A lone histidine sits among the leucines, alanines and acidic side chains of a mostly helical site on the target, an HTH arsR-type domain-containing protein from Pseudomonadota.

The target sequence is: MTDLTDTLKQLSALGQETRLLTFRALMEAGPEGLQAGAIAEHLDVAPNKLSGHLNILVNSGLVSVARDGRRMIYTARIDGVNQLLSVLVDNCCHGHPEVCDPLARKSKINC

The starting binder, a nanobody, is: EVQLVESGGGLVQPGGSLRLSCAASGFTIGFSLLSWVRQAPGKGLEWIGRISAGRGERYNPSLKSLVTISRDNSKNTLYLQMNSLRAEDTATYYCARNSIKYGNAFDIWGQGTTVTVSS

Predicted complex (target, then binder):
């Protein structure tokens, strides 16, 4: 897959309030991840509405899902986040160090 | 350091109103599930209500008409507005962050602020 196609899917996946908040919640939960029910309760969103959003996030490559027994555990994919950020700041933000410098300190993005 | 610090407590007359504040540091409240809880002297904890990242609000049904939870994301501060106060509302009021895994458990508590409703 090309970086442009993947980038467009990821930006589209995050361009919706529930999906952005879901992604942020999964980032906060860390590698343990969350079940859909915990996400729905945390965001105060109906579980049936959340399932469609989770599918979009998984298909974008920003979220992964795995079985833990009978439970489905969602996690944020750090590789997906790093890939997206790398595309956005590719070419080192010439003349705009205020964009790259904070991102480089918070993540391992080279600029 | 992750902290919650309540303020705005004090003495108020019956029938009065009071707004409590809860300043958060070390995290962004706009992405968190936050609750207000109170404890009257000699009593157990009573959940007042919560506000979610999506701005959904839930309240204890017995208190719903008397309280309003809000927040100001630019000040990273949670608020509790209380109206028509009575002596039974005398309590220590806490703000707390709900656990991201277990929404009915709390992983961060403030120190509390005391409200006394008395003539």
């Amino acid at each position: 897959m090309t970086d442009l196609t993947d980038t467009l899917k990821q930006l589209s996946a995050l361009g919706q309030e529930t999906r952005l908040l879901t992604f942020r919640a999964l980032m906060e939960a860390g590698p343990e991840g969350l079940q859909a029910g915990a996400i729905a309760e945390h965001l105060d969103v109906a579980p049936n509405k959340l399932s469609g959003h989770l599918n979009i996030l998984v298909n974008s490559g920003l979220v992964s899902v795995a079985r833990d027994g009978r439970r489905m555990i969602y996690t944020a994919r750090i590789d997906g986040v790093n890939q997206l950020l790398s595309v956005l700041v590719d070419n080192c933000c010439h003349g705009h160090p205020e964009v790259c410098d904070p991102l480089a300190r918070k993540s391992k993005i080279n600029c | 350091e992750v902290q919650l610090v309540e303020s705005g407590g004090g003495l108020v007359q019956p029938g009065g109103s009071l707004r409590l504040s809860c300043a958060a540091s070390g995290f962004t409240i706009g992405f968190s599930l936050l609750s207000w809880v109170r404890q009257a002297p000699g009593k157990g904890l009573e959940w007042i209500g919560r506000i979610s990242a999506g701005r959904g609000e839930r309240y204890n049904p017995s208190l719903k008409s008397l309280v309003t939870i809000s927040r100001d994301n630019s000040k990273n501060t949670l608020y509790l507005q209380m109206n028509s106060l009575r002596a039974e509302d005398t309590a220590t009021y806490y703000c707390a962050r709900n656990s991201i895994k277990y929404g009915n458990a709390f992983d961060i508590w403030g120190q509390g602020t005391t409200v006394t409703v008395s003539s």

Numbering runs sequentially along each chain, not by an antibody scheme. All structures and binding changes here are computed, not measured.

At the start, the binder's Leu33 and Ile100 lie against that histidine, target His42. Binder Phe31 and Ala53 cover target Leu21, while binder Arg50, Arg58 and Lys101 form salt bridges to target Glu41, Asp44 and Glu32, respectively.

In the A53P/K101H variant, the predicted interaction with the target is strengthened, and both edits are kept. In CDR2, Pro53 retains alanine's contact with target Leu21 and adds Leu43. In CDR3, His101 gives up lysine's salt bridge and its contact with target Leu34, but rests on Ala29 and Glu32 and hydrogen-bonds to the Ala29 backbone. The gain comes despite binder Asp107 nearing the like-charged target Glu28, and either edit could be responsible.

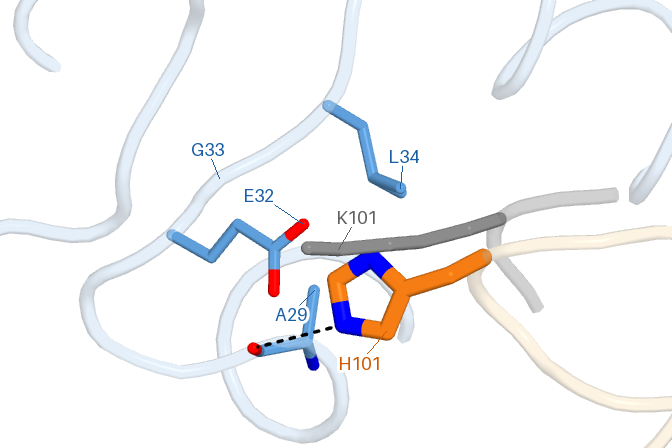
K101H beside target Ala29, Glu32 and Leu34, with the old side chain gray, the new one orange and the target blue. The close-ups each come from a single predicted structure, whose polar contacts are dashed; the text goes by what most predictions agree on, which may be fewer bonds.

What H101V does to predicted binding is weaken it, so His101 stays. Valine only grazes target Ala29, losing the hydrogen bond and the Glu32 contact. It is probably too short to span this edge of the site.

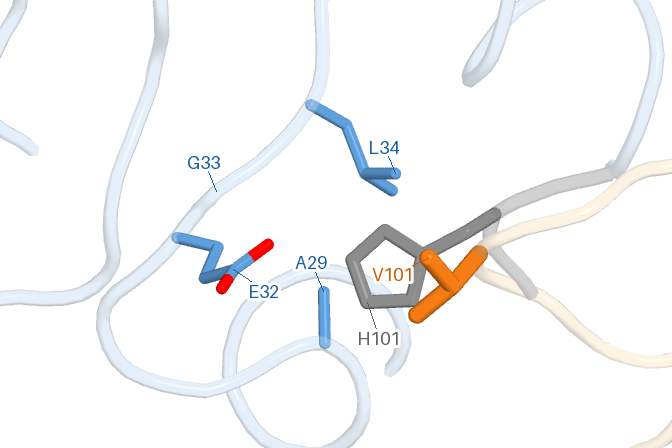
H101V with target Ala29, Glu32 and Leu34.

Engineered into the best design so far, G103A leaves modelled binding about the same and is not kept. Alanine meets target Glu41 where the CDR3 glycine had no lasting contact, but a methyl against an acidic side chain apparently offers little.

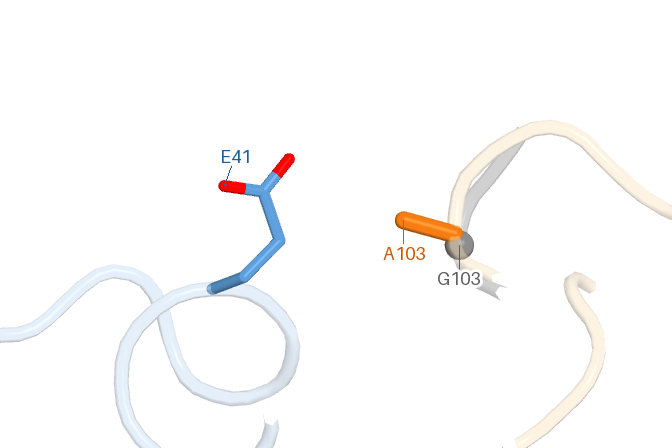
G103A beside target Glu41.

In the F31Y/G54L variant, the computed interaction is stronger, and both edits carry forward. In CDR1, Tyr31 lies on target Leu21 and Arg24 as phenylalanine did, and its backbone now hydrogen-bonds to His42. Where the CDR2 glycine merely skimmed the surface, Leu54 settles on target Glu17, Thr18 and Leu21, plausibly burying more of that helix. Binder His101 also trades its hydrogen bond for contact with target Leu34.

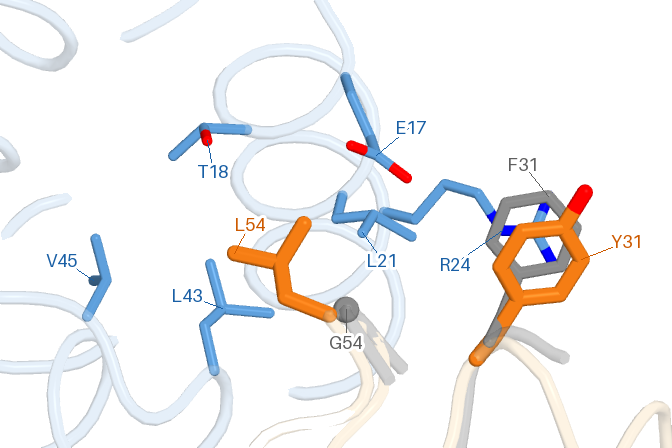
F31Y/G54L with target Glu17, Thr18, Leu21 and Arg24.

What L54F/R97N does to predicted binding is weaken it greatly, and the pair is dropped. Binder Leu54 had rested on the target helix, while Arg97 in CDR3 only brushed target Glu28. The variant cannot be placed reliably on the target, so there are no new contacts to tell the edits apart.

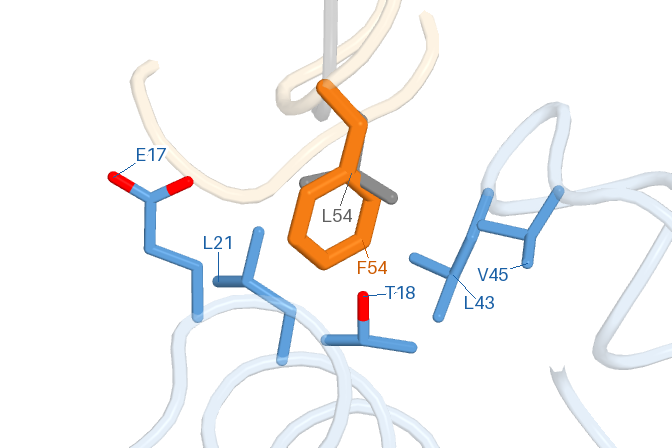
L54F with target Glu17, Thr18 and Leu21.

Built into the best design so far, N104Y roughly preserves expected binding and is left out. The CDR3 asparagine scarcely reaches target Glu41, and tyrosine finds no steady partner, suggesting a peripheral position.

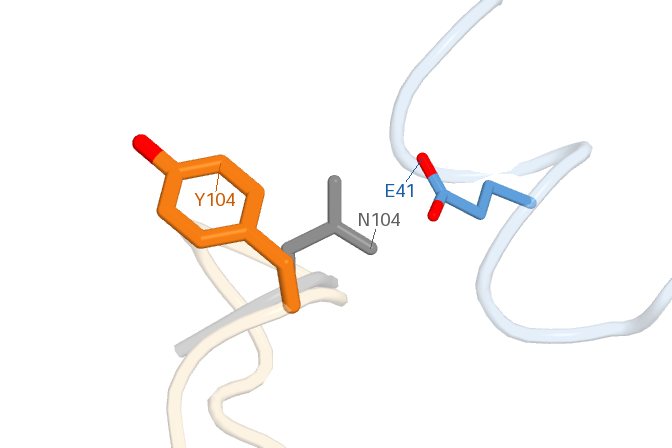
N104Y with target Glu41.

In the G30A/L54V variant, the modelled interaction is much weaker, and neither edit stays. Binder position 30 loses its faint touch on target Leu21. Val54 contacts target Val45 instead of Glu17, Thr18 and Leu21. Leaving that helix is a plausible cause, though the CDR1 alanine may contribute.

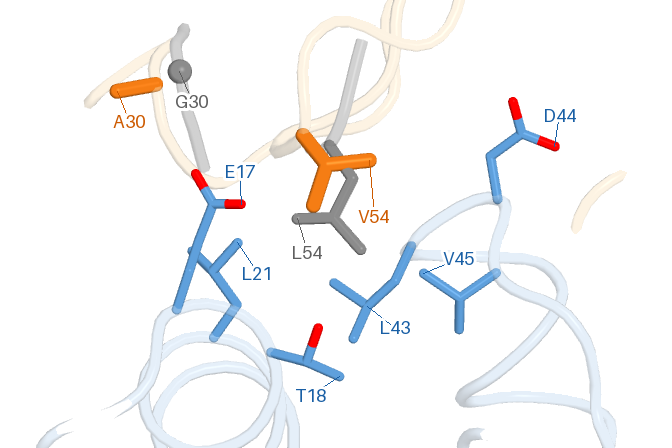
G30A/L54V with target Glu17, Thr18, Leu21 and Val45.

The effect of P53T is to weaken predicted binding sharply, so proline remains. Binder Pro53 by now touches target Leu21, His42 and Leu43, whereas threonine keeps only Leu21. The hydrogen bonds from binder Tyr31 to target His42 and from binder Ser52 to the target Leu43 backbone vanish, and binder Arg50 switches from target Glu41 to Asp44. CDR2 seems to slide toward target Asp44 and Val45, where it picks up contacts.

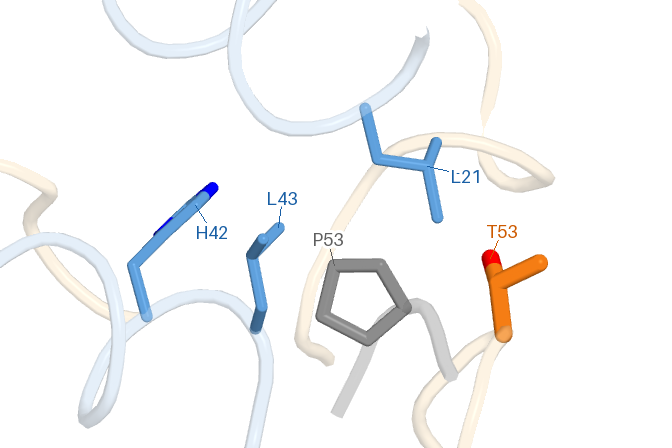
P53T with target Leu21, His42 and Leu43.

Introduced into the best design so far, P53R greatly loosens computed binding and is discarded. Arginine keeps target Leu21 and forms a salt bridge with Glu17, but leaves His42 and Leu43. The same hydrogen bonds break, and binder Arg50 and Ser52 turn to target Asp44. Both replacements suggest that proline's compact, rigid ring seats the loop in a way that new polar contacts cannot make up for.

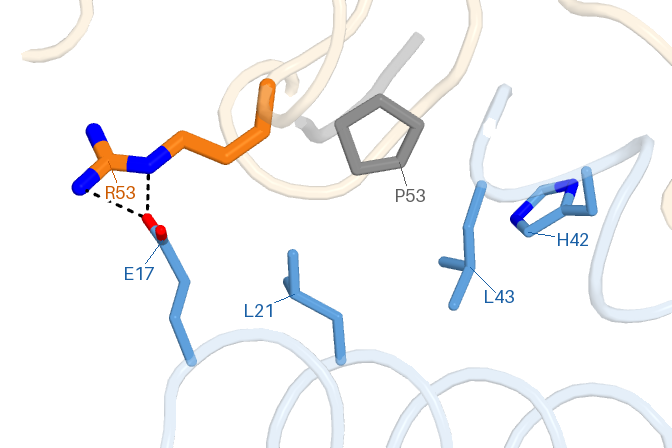
P53R with target Glu17, Leu21, His42 and Leu43.

In the L54D variant, the predicted interaction is far weaker, so leucine stays. No dependable arrangement of the complex emerges. Aspartate would put a negative charge near target Glu17 and remove the nonpolar cover over Leu21, a likely double penalty.

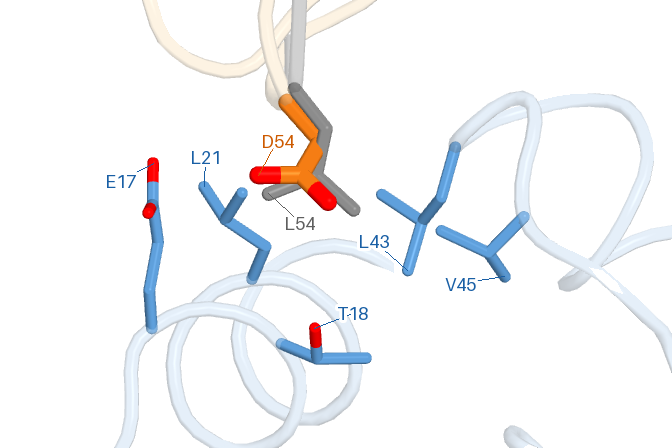
L54D with target Glu17, Thr18 and Leu21.

What Y31F/S32Y does to modelled binding is weaken it, and the pair is set aside. Binder Phe31 keeps tyrosine's contacts. Binder Ser32 lightly touched target His42, while Tyr32 leans on and hydrogen-bonds to target Glu28. These contacts do not explain the loss.

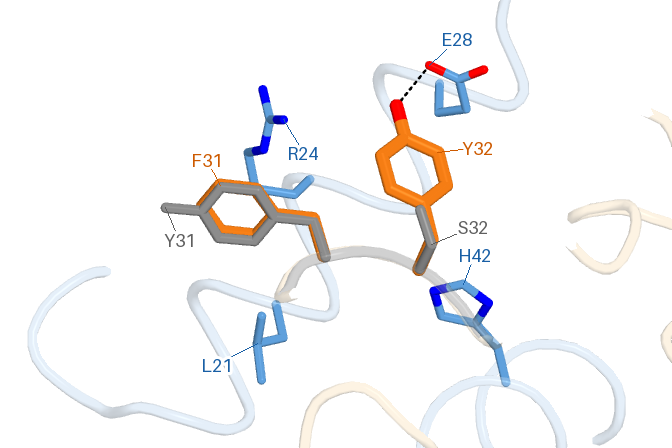
Y31F/S32Y with target Leu21, Arg24, Glu28 and His42.

Made alone in the best design so far, R97N severely loosens predicted binding and is rejected. The binder again has no reliable placement, although its Arg97 hardly touched target Glu28. Perhaps the arginine supports the shape of CDR3 or offsets nearby negative charge. This edit could account for the L54F/R97N result, leaving phenylalanine at 54 unjudged.

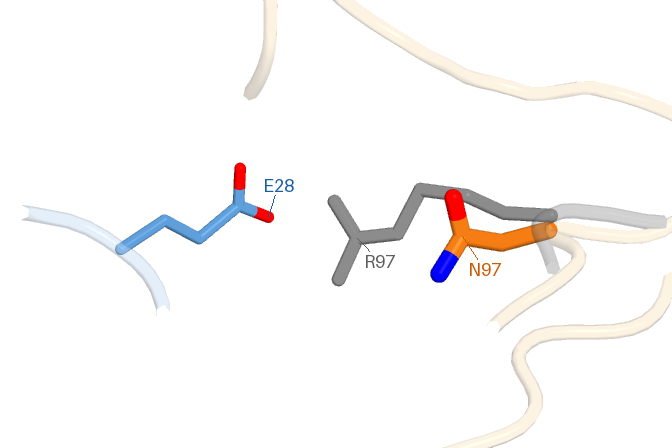
R97N laid onto the earlier design's pose, with target Glu28.

In the P53I/I100S variant, the computed interaction is greatly weakened, and both edits are dropped. Binder Ile100 had nestled among target Ala25, Ala29, Leu34 and His42, a largely nonpolar patch that serine should fill poorly. But the proline goes too, and without a trustworthy structure the cost cannot be divided.

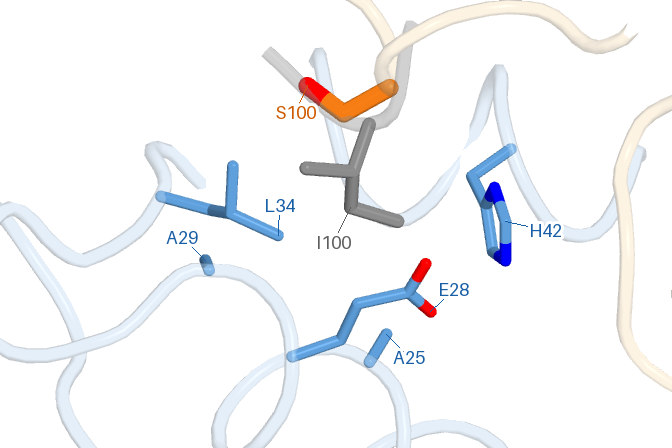
I100S laid onto the earlier design's pose, with target Ala25, Ala29, Leu34 and His42.

What T28L/H101A does to expected binding is weaken it, so neither is retained. In CDR1, Leu28 just reaches target Arg24, where threonine had no stable contact. Binder Ala101 loses histidine's packing against target Ala29, Glu32 and Leu34, only skimming Leu34 and Ala38. That echoes H101V, although this trial does not isolate the position.

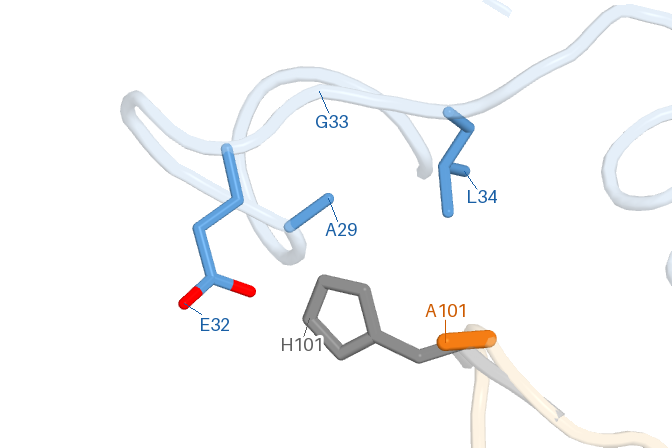
H101A with target Ala29, Glu32 and Leu34.

Put into the best design so far, Y31F essentially preserves predicted binding, and tyrosine stays. Either ring lies on target Leu21 and Arg24 with the backbone bond to His42 intact, so the hydroxyl looks dispensable. By inference, G54L drove the F31Y/G54L gain and S32Y the Y31F/S32Y loss.

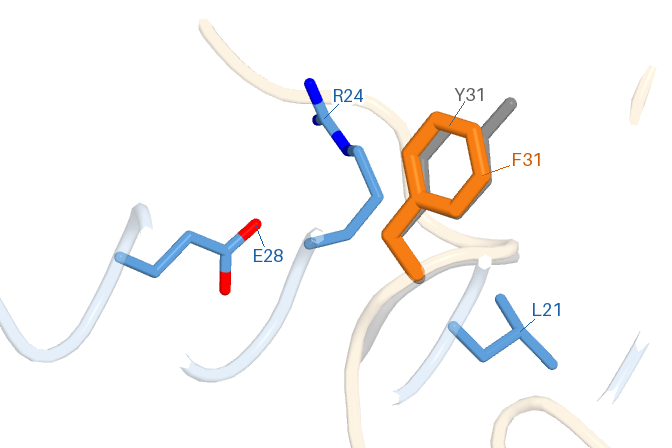
Y31F with target Leu21, Arg24 and Glu28.

In the G56V variant, the modelled interaction is strengthened, and the edit is kept. Valine in CDR2 presses against target Asp44, which glycine barely reached. Binder Arg50 now pairs with target Asp44 as well as Glu41, and binder Leu54 extends to target Leu43 and Val45, though binder Ile100 loses target Ala29. Valine may steady CDR2 against the target loop while leaving its hold on the helices intact.

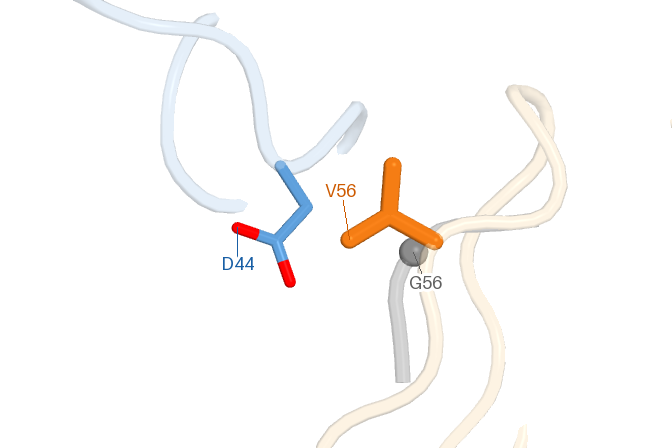
G56V beside target Asp44.

What G103A does to predicted binding in this new background is leave it about as it is, so it is not adopted. Glycine and alanine alike only graze target Glu41.

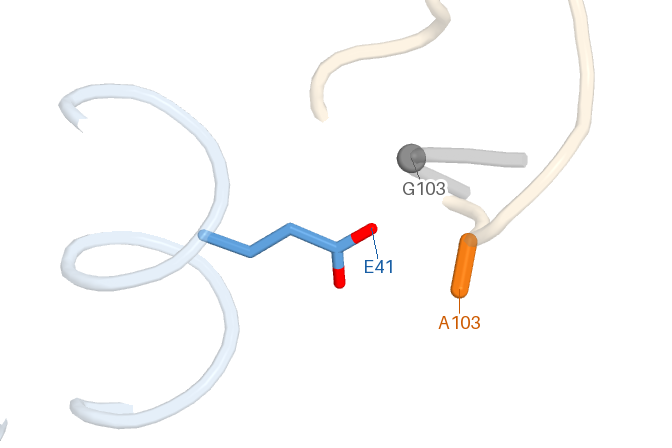
G103A with target Glu41.

The best design overall carries F31Y/A53P/G54L/G56V/K101H. It is predicted to bind far better than the start, with moderate confidence in the modelled interface.

Its sequence is: EVQLVESGGGLVQPGGSLRLSCAASGFTIGYSLLSWVRQAPGKGLEWIGRISPLRVERYNPSLKSLVTISRDNSKNTLYLQMNSLRAEDTATYYCARNSIHYGNAFDIWGQGTTVTVSS

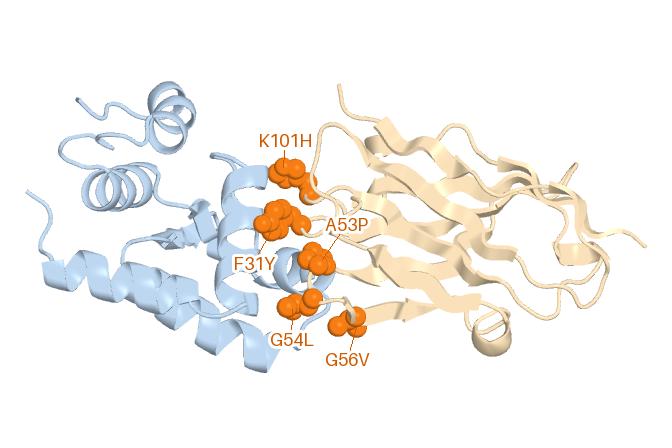
The final complex, with the target pale blue, the binder pale orange and side chains that differ from the start as orange spheres.

The predictions favor a binder that covers the target's Leu21, His42 and Leu43 with nonpolar side chains and meets the neighboring acids with arginines. In CDR2, that means proline at 53, leucine at 54 and valine at 56, with Ser52 bonding to the target backbone and Arg50 and Arg58 supplying the salt bridges. In CDR1, either phenylalanine or tyrosine serves at 31, alongside Leu33. In CDR3, the favored arrangement has isoleucine at 100, histidine rather than a small aliphatic residue at 101, and Arg97 retained despite its scant contact, while the edits tried at 103 and 104 add nothing clear. The predictions disfavor threonine or arginine at 53, aspartate at 54 and probably tyrosine at 32, and they do not reward a new salt bridge that comes at the expense of the fit around target His42 and Leu43.